Mutating a nanobody against a Guillardia theta protein

The target is the UDP-glucose/GDP-mannose dehydrogenase C-terminal domain-containing protein from Guillardia theta.

Target sequence: MPSYVVQHVQMALNDDKKPLNGSKILLLGIAYKANIGDTRESPAFVIWKLLEESKASVSYYDPLVPKIKGHLSSQFQFLKGRTGIPDDELPGELATSDCVVVITPHSFFKQQDAVGGRQCIIQPALQTYNGPVVDTRNWVPASWGLKVYKA

Starting nanobody, numbered sequentially rather than by antibody convention: QVQLVESGGGLVQAGGSLRLSCAASGALSRFPLVTWFRQAPGKEREFVAAVNIKTGATTYLPSVKGRFTISRDNAKNTVYLQMSSLKPEDTAVYYCGGRGKRGGYRDGGIDYWGQGTQVTVSS

Here is the predicted structure of the unmutated complex.
């Protein structure tokens, strides 16, 4: 599944005549499962590794995982200490991103599904994003008018 | 060949207002997104605001939200940045950038840049 996701990222960038090398990729949700902060066995780490092996620049937005910590296998040590894009920097990060990849969207990523005291930041920010979205979860509604590649 | 030209910069006292313009040499509808950035001396270029040309949706840097308004006028092929309640920290060269349908990956996917317009806010 991770290599299939990366193939879709490459296809999306290719349609924009961009190589994966040097592209800026934003991952949405890196937890193992929605609505938790646990990254153990998360497919996002494999996706990230593959993207960086192709020399893409990778960042992530996941408020439940503000920093990547804990025990990491040797192949993922390069991720130790990486921090997520904070809410207030997200519009700027999106403005410069070449591709967005939806991996583990939490319920608060949509305004209608947000509960508790956590604000939904990503859905409004996407209104001014015009790049491709690789969607691994059928998360992006067609009504948003985004250029979606379903993986 | 499409160009973006910024104008409207100048010297203003703190608390004052300015309106910046970003005029496109062709149809503004060719740009799905137009973005304002700024760069202060010795600092990296910073996102300020963006407008989706088709929908009119906007996003802002949090420190300018409520003080700056980005808007578009498709008939004049121009995007505006209305700046109010200006602070000395808003001093910078302001650039507009447009992302084309077949955008490149330079400068985070912005294909077309203006020359910039200086905004100086005195205390």
């Amino acid at each position: 599944m991770p290599s299939y996701v990366v193939q879709h990222v490459q296809m999306a960038l290719n349609d924009d005549k961009k190589p994966l090398n040097g592209s800026k990729i934003l991952l949405l949700g890196i937890a193992y499962k929605a609505n938790i902060g646990d990254t153990r066995e998360s497919p996002a780490f494999v996706i990230w590794k593959l993207l960086e092996e192709s020399k893409a620049s990778v960042s992530y937005y996941d408020p439940l995982v503000p920093k990547i910590k804990g025990h990491l296998s040797s192949q993922f040590q390069f991720l130790k200490g990486r921090t997520g894009i904070p809410d207030d920097e997200l519009p700027g990060e999106l403005a410069t991103s070449d591709c967005v990849v939806v991996i583990t969207p939490h319920s608060f990523f949509k305004q209608q599904d947000a509960v508790g005291g956590r604000q939904c930041i990503i859905q409004p920010a996407l209104q001014t994003y015009n790049g491709p979205v690789v969607d691994t979860r059928n998360w992006v509604p067609a009504s948003w008018g985004l250029k979606v590649y379903k993986a | 060949q499409v160009q973006l030209v910024e104008s409207g910069g100048g010297l203003v006292q703190a608390g004052g207002s300015l309106r910046l313009s970003c005029a496109a040499s062709g149809a503004l509808s060719r740009f799905p997104l137009v973005t304002w950035f700024r760069q202060a001396p010795g600092k990296e270029r910073e996102f300020v605001a963006a407008v989706n040309i088709k929908t009119g949706a906007t996003t802002y840097l949090p420190s300018v939200k409520g003080r700056f308004t980005i808007s578009r006028d498709n008939a004049k092929n121009t995007v505006y940045l209305q700046m109010s309640s200006l602070k000395p920290e808003d001093t910078a060269v302001y650039y507009c950038g447009g992302r084309g349908k077949r955008g490149g990956y330079r400068d985070g996917g912005i294909d077309y840049w203006g020359q910039g317009t200086q905004v100086t806010v005195s205390s």

Every structure and binding outcome here is computed, not measured.

The first mutant is G104A+Y105Q+G109N, all in the binder's CDR3 loop. The original residues each graze target K18, and G109 also brushes target D98. One would expect this mutant to bind more tightly than the starting nanobody. Binder N109 now rests against target T96, while A104 and Q105 make no lasting contact and binder R99 stops packing against target N130. The new T96 contact may explain the gain, though no mutation is tested alone. The mutant becomes the parent sequence, on which further mutations are made.

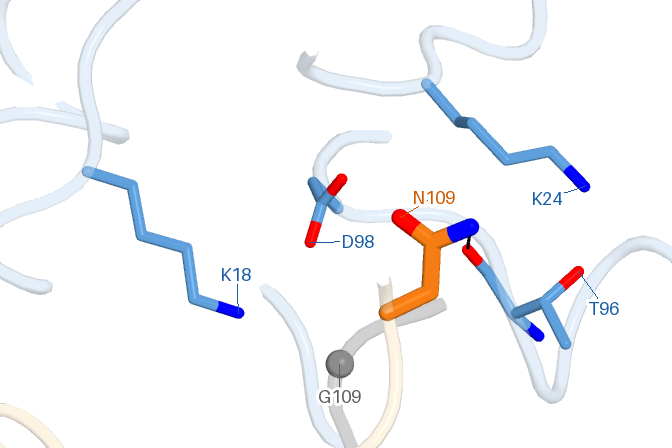
G109N near target K18, K24, T96 and D98, with the old residue in gray, the new one in orange and target residues in blue. These views use one predicted model apiece and draw its polar contacts as dashes; the text follows the consensus of the predictions, so the two can differ.

A57G+I110G changes a CDR2 alanine that lies against target Q127 and a CDR3 isoleucine that skims target A95. The pair is predicted to hurt binding badly. No reliable complex emerges, and the parent sequence stays. Glycine removes packing surface and loosens the backbone, either of which could be responsible.

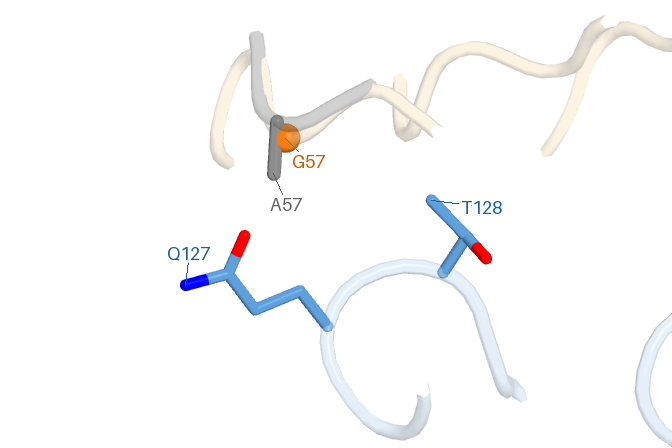
A57G beside target Q127 and T128.

In L33M+G103I+R106S, the CDR1 leucine starts against target T128, G103 at the edge of target D15, D16 and K17, and R106 against target K18. Swap these in and the modelled binder ends up binding much like the parent sequence, which is kept. M33 reaches target T128 and N130, and binder A50 also meets T128, but I103 and S106 have no stable partner. Gains and losses may cancel.

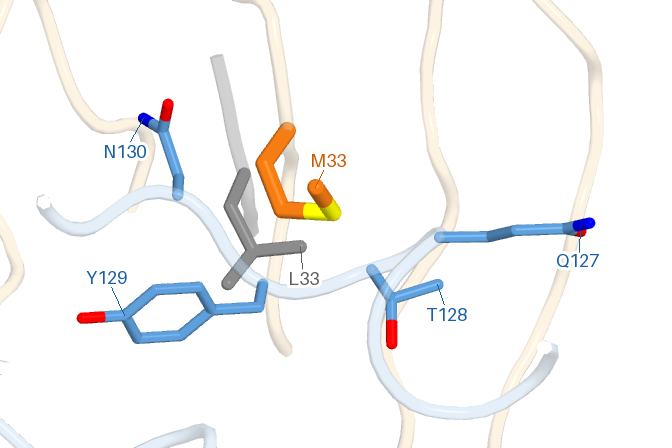
L33M among target Q127, T128, Y129 and N130.

R102D+G103A+N109G alters CDR3. R102 leans on target D16 and K147, close to the lysine's like charge, while G103 grazes target D15 through K17 and N109 contacts target T96. As for predicted binding, it stays about level, and the mutations are set aside. D102 and A103 hold no contact, while the backbone of G109 hydrogen-bonds to target D98, perhaps making up for the lost asparagine.

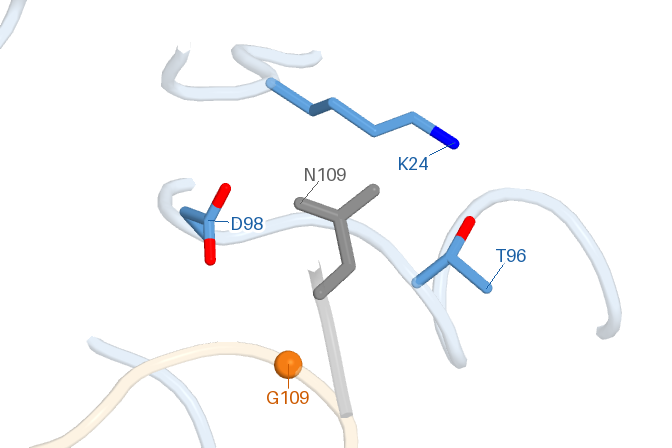
N109G near target K24, T96 and D98.

L33Y+G103Y replaces the leucine on target T128 and the glycine bordering target D15 through K17. There is reason to expect much weaker binding. The mutant cannot be placed on the target with confidence and is dropped. Since methionine fits at binder position 33, a rigid ring may be too bulky there, although Y103 could also be at fault.

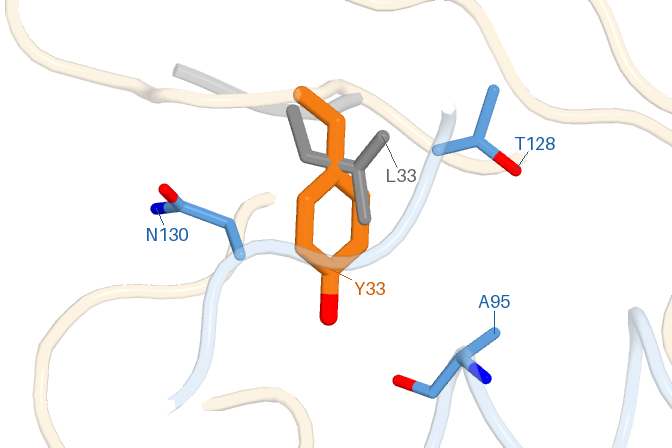
L33Y laid onto the parent sequence's pose, with target A95, T128 and N130.

P32I+R102L changes the CDR1 proline resting on target N130 and the arginine beside target D16 and K147. Our calculations indicate that the pair strongly disfavors complex formation. It yields no dependable binding arrangement and is not kept. Proline restricts the backbone, so losing it may unsettle CDR1, but L102 may share the blame.

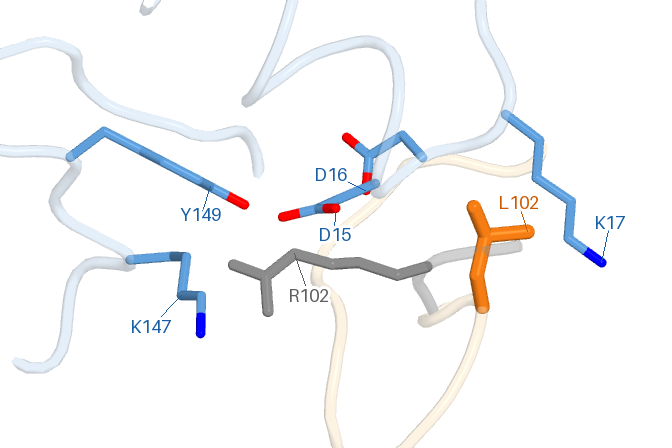
R102L laid onto the parent sequence's pose, with target D15, D16, K17, K147 and Y149.

R102S+G103N puts small polar residues in place of that same arginine on target D16 and K147 and its lightly touching neighbor. One would expect this mutant to bind about as tightly as the parent sequence, which remains in place. Neither new residue keeps a contact, while binder R99 regains its packing against target N130. The contacts of R102 appear dispensable.

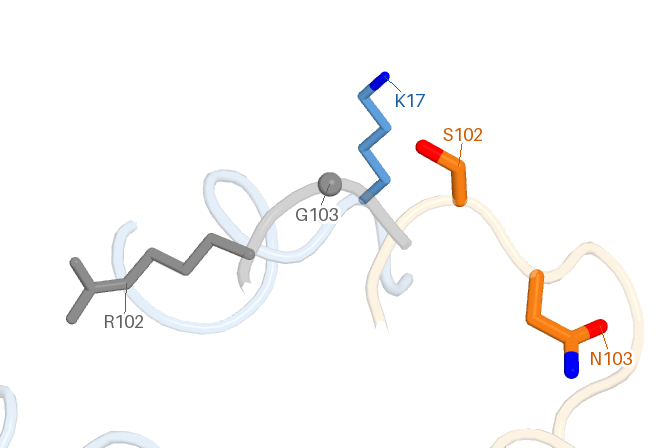
R102S+G103N near target K17, with the old binder laid onto the new pose.

R102L+D111N again removes the arginine from target D16 and K147, and neutralizes a CDR3 aspartate with no regular target partner. This combination hurts predicted binding and is discarded. Neither replacement engages the target, and binder T59 loses its contact with target P91. The local contacts do not explain the decline, since other replacements of R102 lose the same partners without apparent cost.

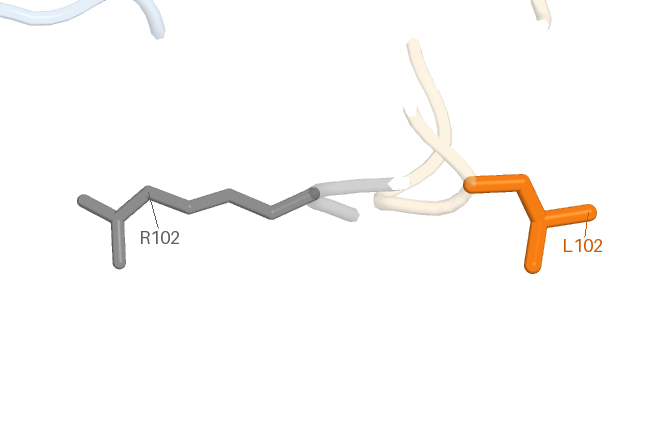
R102L with the old binder laid onto the new pose and no target residue close enough to draw.

L33I+R102E changes the leucine against target T128 and the arginine against target D16 and K147. Swap these in and the nanobody ends up a stronger predicted binder. I33 spans target T128 and N130, which also pick up packing from binder A50 and R99, respectively. E102 has no persistent contact, and binder T59 leaves target P91. Better packing and relief of charge repulsion may both help, though similar changes appear in neutral mutants above. Both mutations enter the parent sequence.

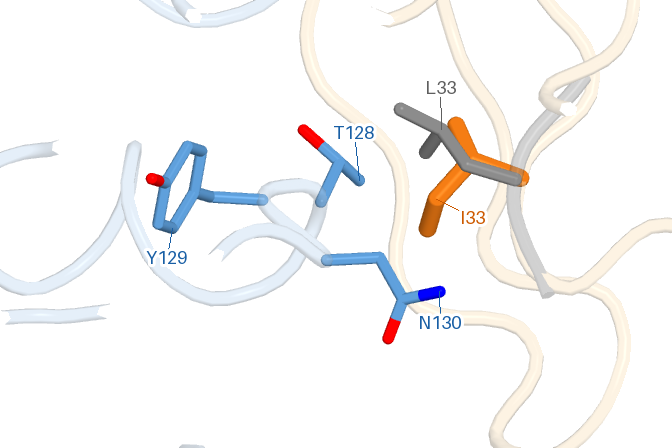
L33I beside target T128, Y129 and N130.

P32Q+I33H changes adjacent CDR1 residues that both touch target N130, with I33 also on target T128. As for binding, it is predicted to be far looser. No convincing complex forms in the model, so the parent sequence stands. This patch may need compact, nonpolar partners.

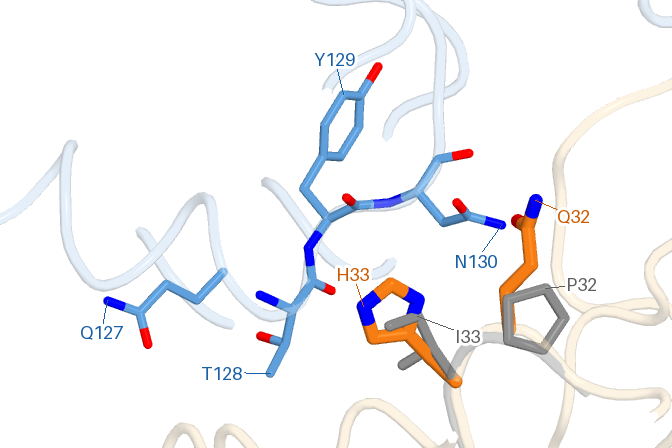
P32Q+I33H laid onto the parent sequence's pose, with target Q127, T128, Y129 and N130.

P32M+G103D replaces the proline on target N130 and a glycine that now has no consistent contact. There is reason to expect a large loss of binding, and neither mutation is retained. M32 still meets target N130, D103 stays free, and binder T59 regains target P91, but binder R106 comes near the like charge of target K18. That repulsion or the loss of proline's rigidity could matter, so keeping a contact does not guarantee a harmless substitution.

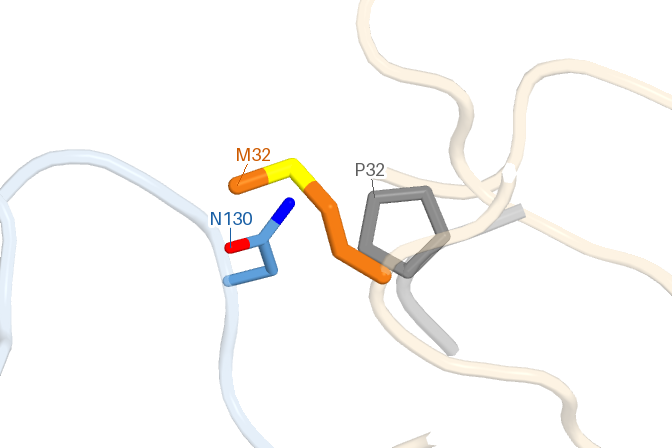
P32M beside target N130.

G103A+G108P changes two CDR3 glycines, the first free of the target and the second brushing target K18, T96, S97 and D98. Our calculations indicate that the pair is roughly neutral toward complex formation. The binder shifts, with A103 against target D16, P108 grazing target K17 and T59 against target P91. This stretch of loop seems able to adapt, but the parent sequence is unchanged.

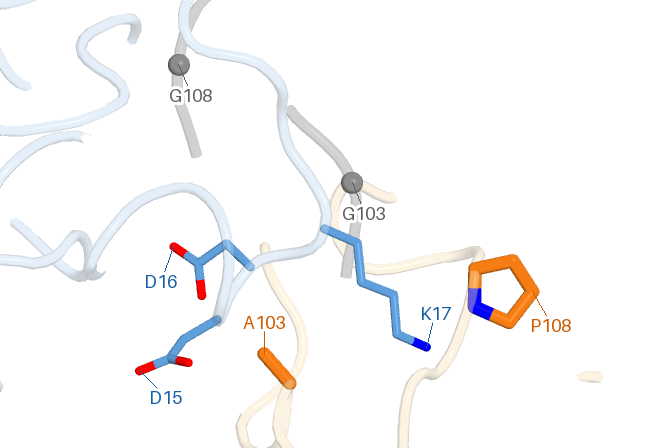
G103A+G108P near target D15, D16 and K17, with the old binder laid onto the new pose.

T59I+A104I replaces a CDR2 threonine that both packs against and hydrogen-bonds to target T128, and an alanine lying on target K18. One would expect this mutant to bind more weakly than the parent sequence. I59 touches target P91, A125 and T128 but has no hydroxyl for the hydrogen bond. I104 loses its contact, and binder R106 approaches the positive target K18. Extra nonpolar packing apparently fails to cover these costs, and the mutant is dropped.

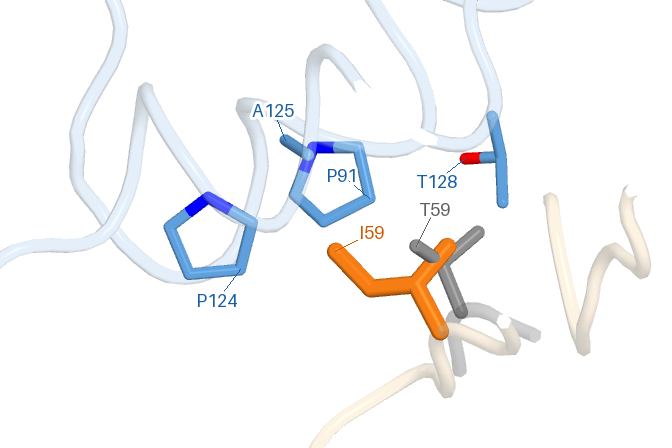
T59I among target P91, P124, A125 and T128.

P32Y+A57Y puts tyrosines in place of the residues resting on target N130 and Q127, respectively. The pair is expected to hurt binding severely. It leaves no trustworthy pose and is not carried forward. Large rings may crowd sites that suit small side chains, though either mutation alone could be the cause.

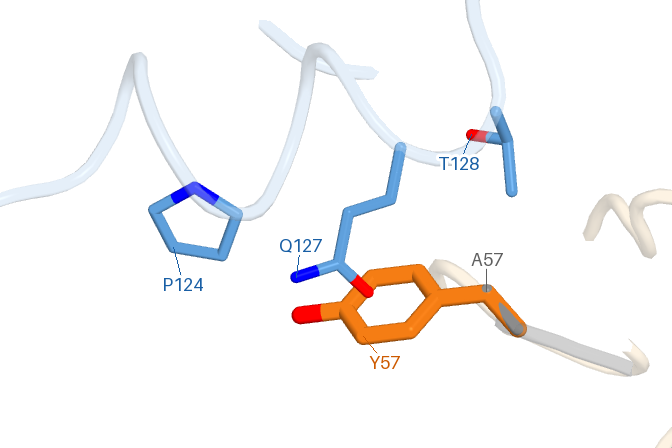
A57Y laid onto the parent sequence's pose, with target P124, Q127 and T128.

I33V+N109H changes the isoleucine on target T128 and N130 and the asparagine now hydrogen-bonded to the backbone of target S97. Swap these in and the computed binding ends up stronger. V33 keeps both partners. H109 nestles against target A95, Y129, N130 and G131, hydrogen-bonds to the backbones of target S97 and N130, and also pairs its own backbone with that of S97. Elsewhere, binder D107 forms a salt bridge with target K24, and binder T59 and I110 settle against target P91 and A95, respectively. Histidine's flat, polar ring plausibly suits this exposed backbone, though its effect is not separated from valine's. Both mutations join the parent sequence.

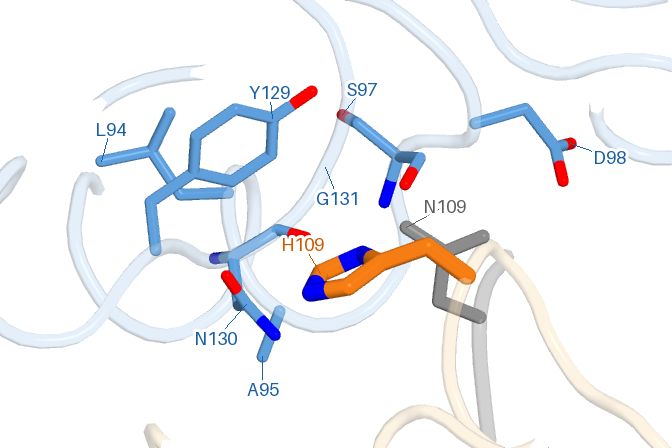
N109H among target L94, A95, S97, D98, Y129, N130 and G131.

A104S+G108D changes an alanine now without a fixed partner and a glycine whose backbone hydrogen-bonds to target K18. Our calculations indicate that the pair disfavors complex formation. The binder shifts, leaving S104 and D108 only skimming target D16 and T96, respectively. Binder R106 loses its hydrogen bond to the backbone of target D16, D107 its salt bridge to target K24, and H109 its packing against target A95. Glycine at 108 may permit the loop shape that supports these contacts. The mutant is not kept.

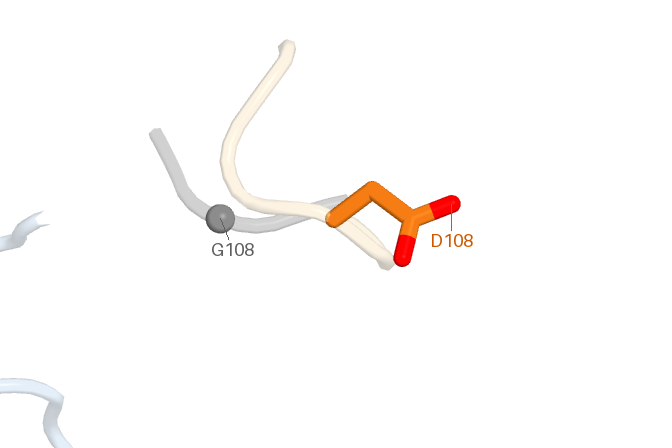
G108D with the old binder laid onto the new pose and no target residue close enough to draw.

The best design overall carries L33V+R102E+G104A+Y105Q+G109H and is predicted to bind far better than the starting nanobody, with a confidently modelled interface.

Final sequence: QVQLVESGGGLVQAGGSLRLSCAASGALSRFPVVTWFRQAPGKEREFVAAVNIKTGATTYLPSVKGRFTISRDNAKNTVYLQMSSLKPEDTAVYYCGGRGKEGAQRDGHIDYWGQGTQVTVSS

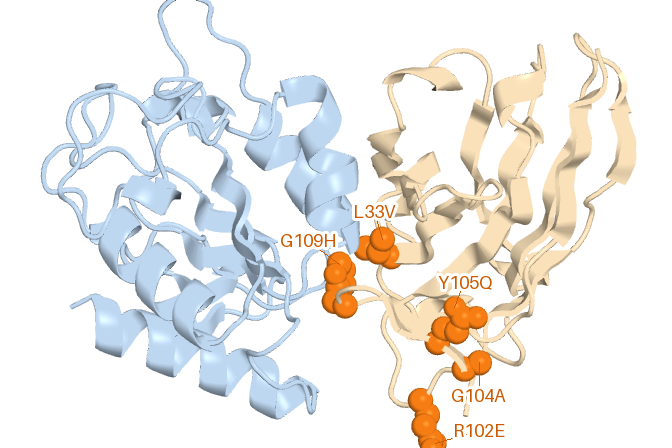
The whole final complex, with the target in pale blue, the binder in pale orange and side chains that differ from the start as orange spheres.

Against this target, the predictions favor compact packing around target Q127, T128 and N130. That means proline at binder position 32, an aliphatic residue such as valine or isoleucine at 33, alanine at 57, and a hydrogen-bonding threonine at 59. Binder A50 and N52 support the same patch, while framework F37, F47 and P62 cover the helical surface formed by target D88, P91, G92 and A95, although no mutation tests these five.

In CDR3, the predictions favor histidine at 109 against the target backbone, glycine at 108, and an acidic 107 facing target K24, supported by binder R99 on target D16 and N130 and binder I110 on target A95. Binder positions 102 and 103 appear more forgiving, and 102 needs no positive charge. Because mutations always come in groups here, the cautions are inferences: avoid replacing binder P32, placing rings at 33 or 57, stripping 57 and 110 to glycine, removing the hydroxyl at 59, or bringing positive charge close to target K18.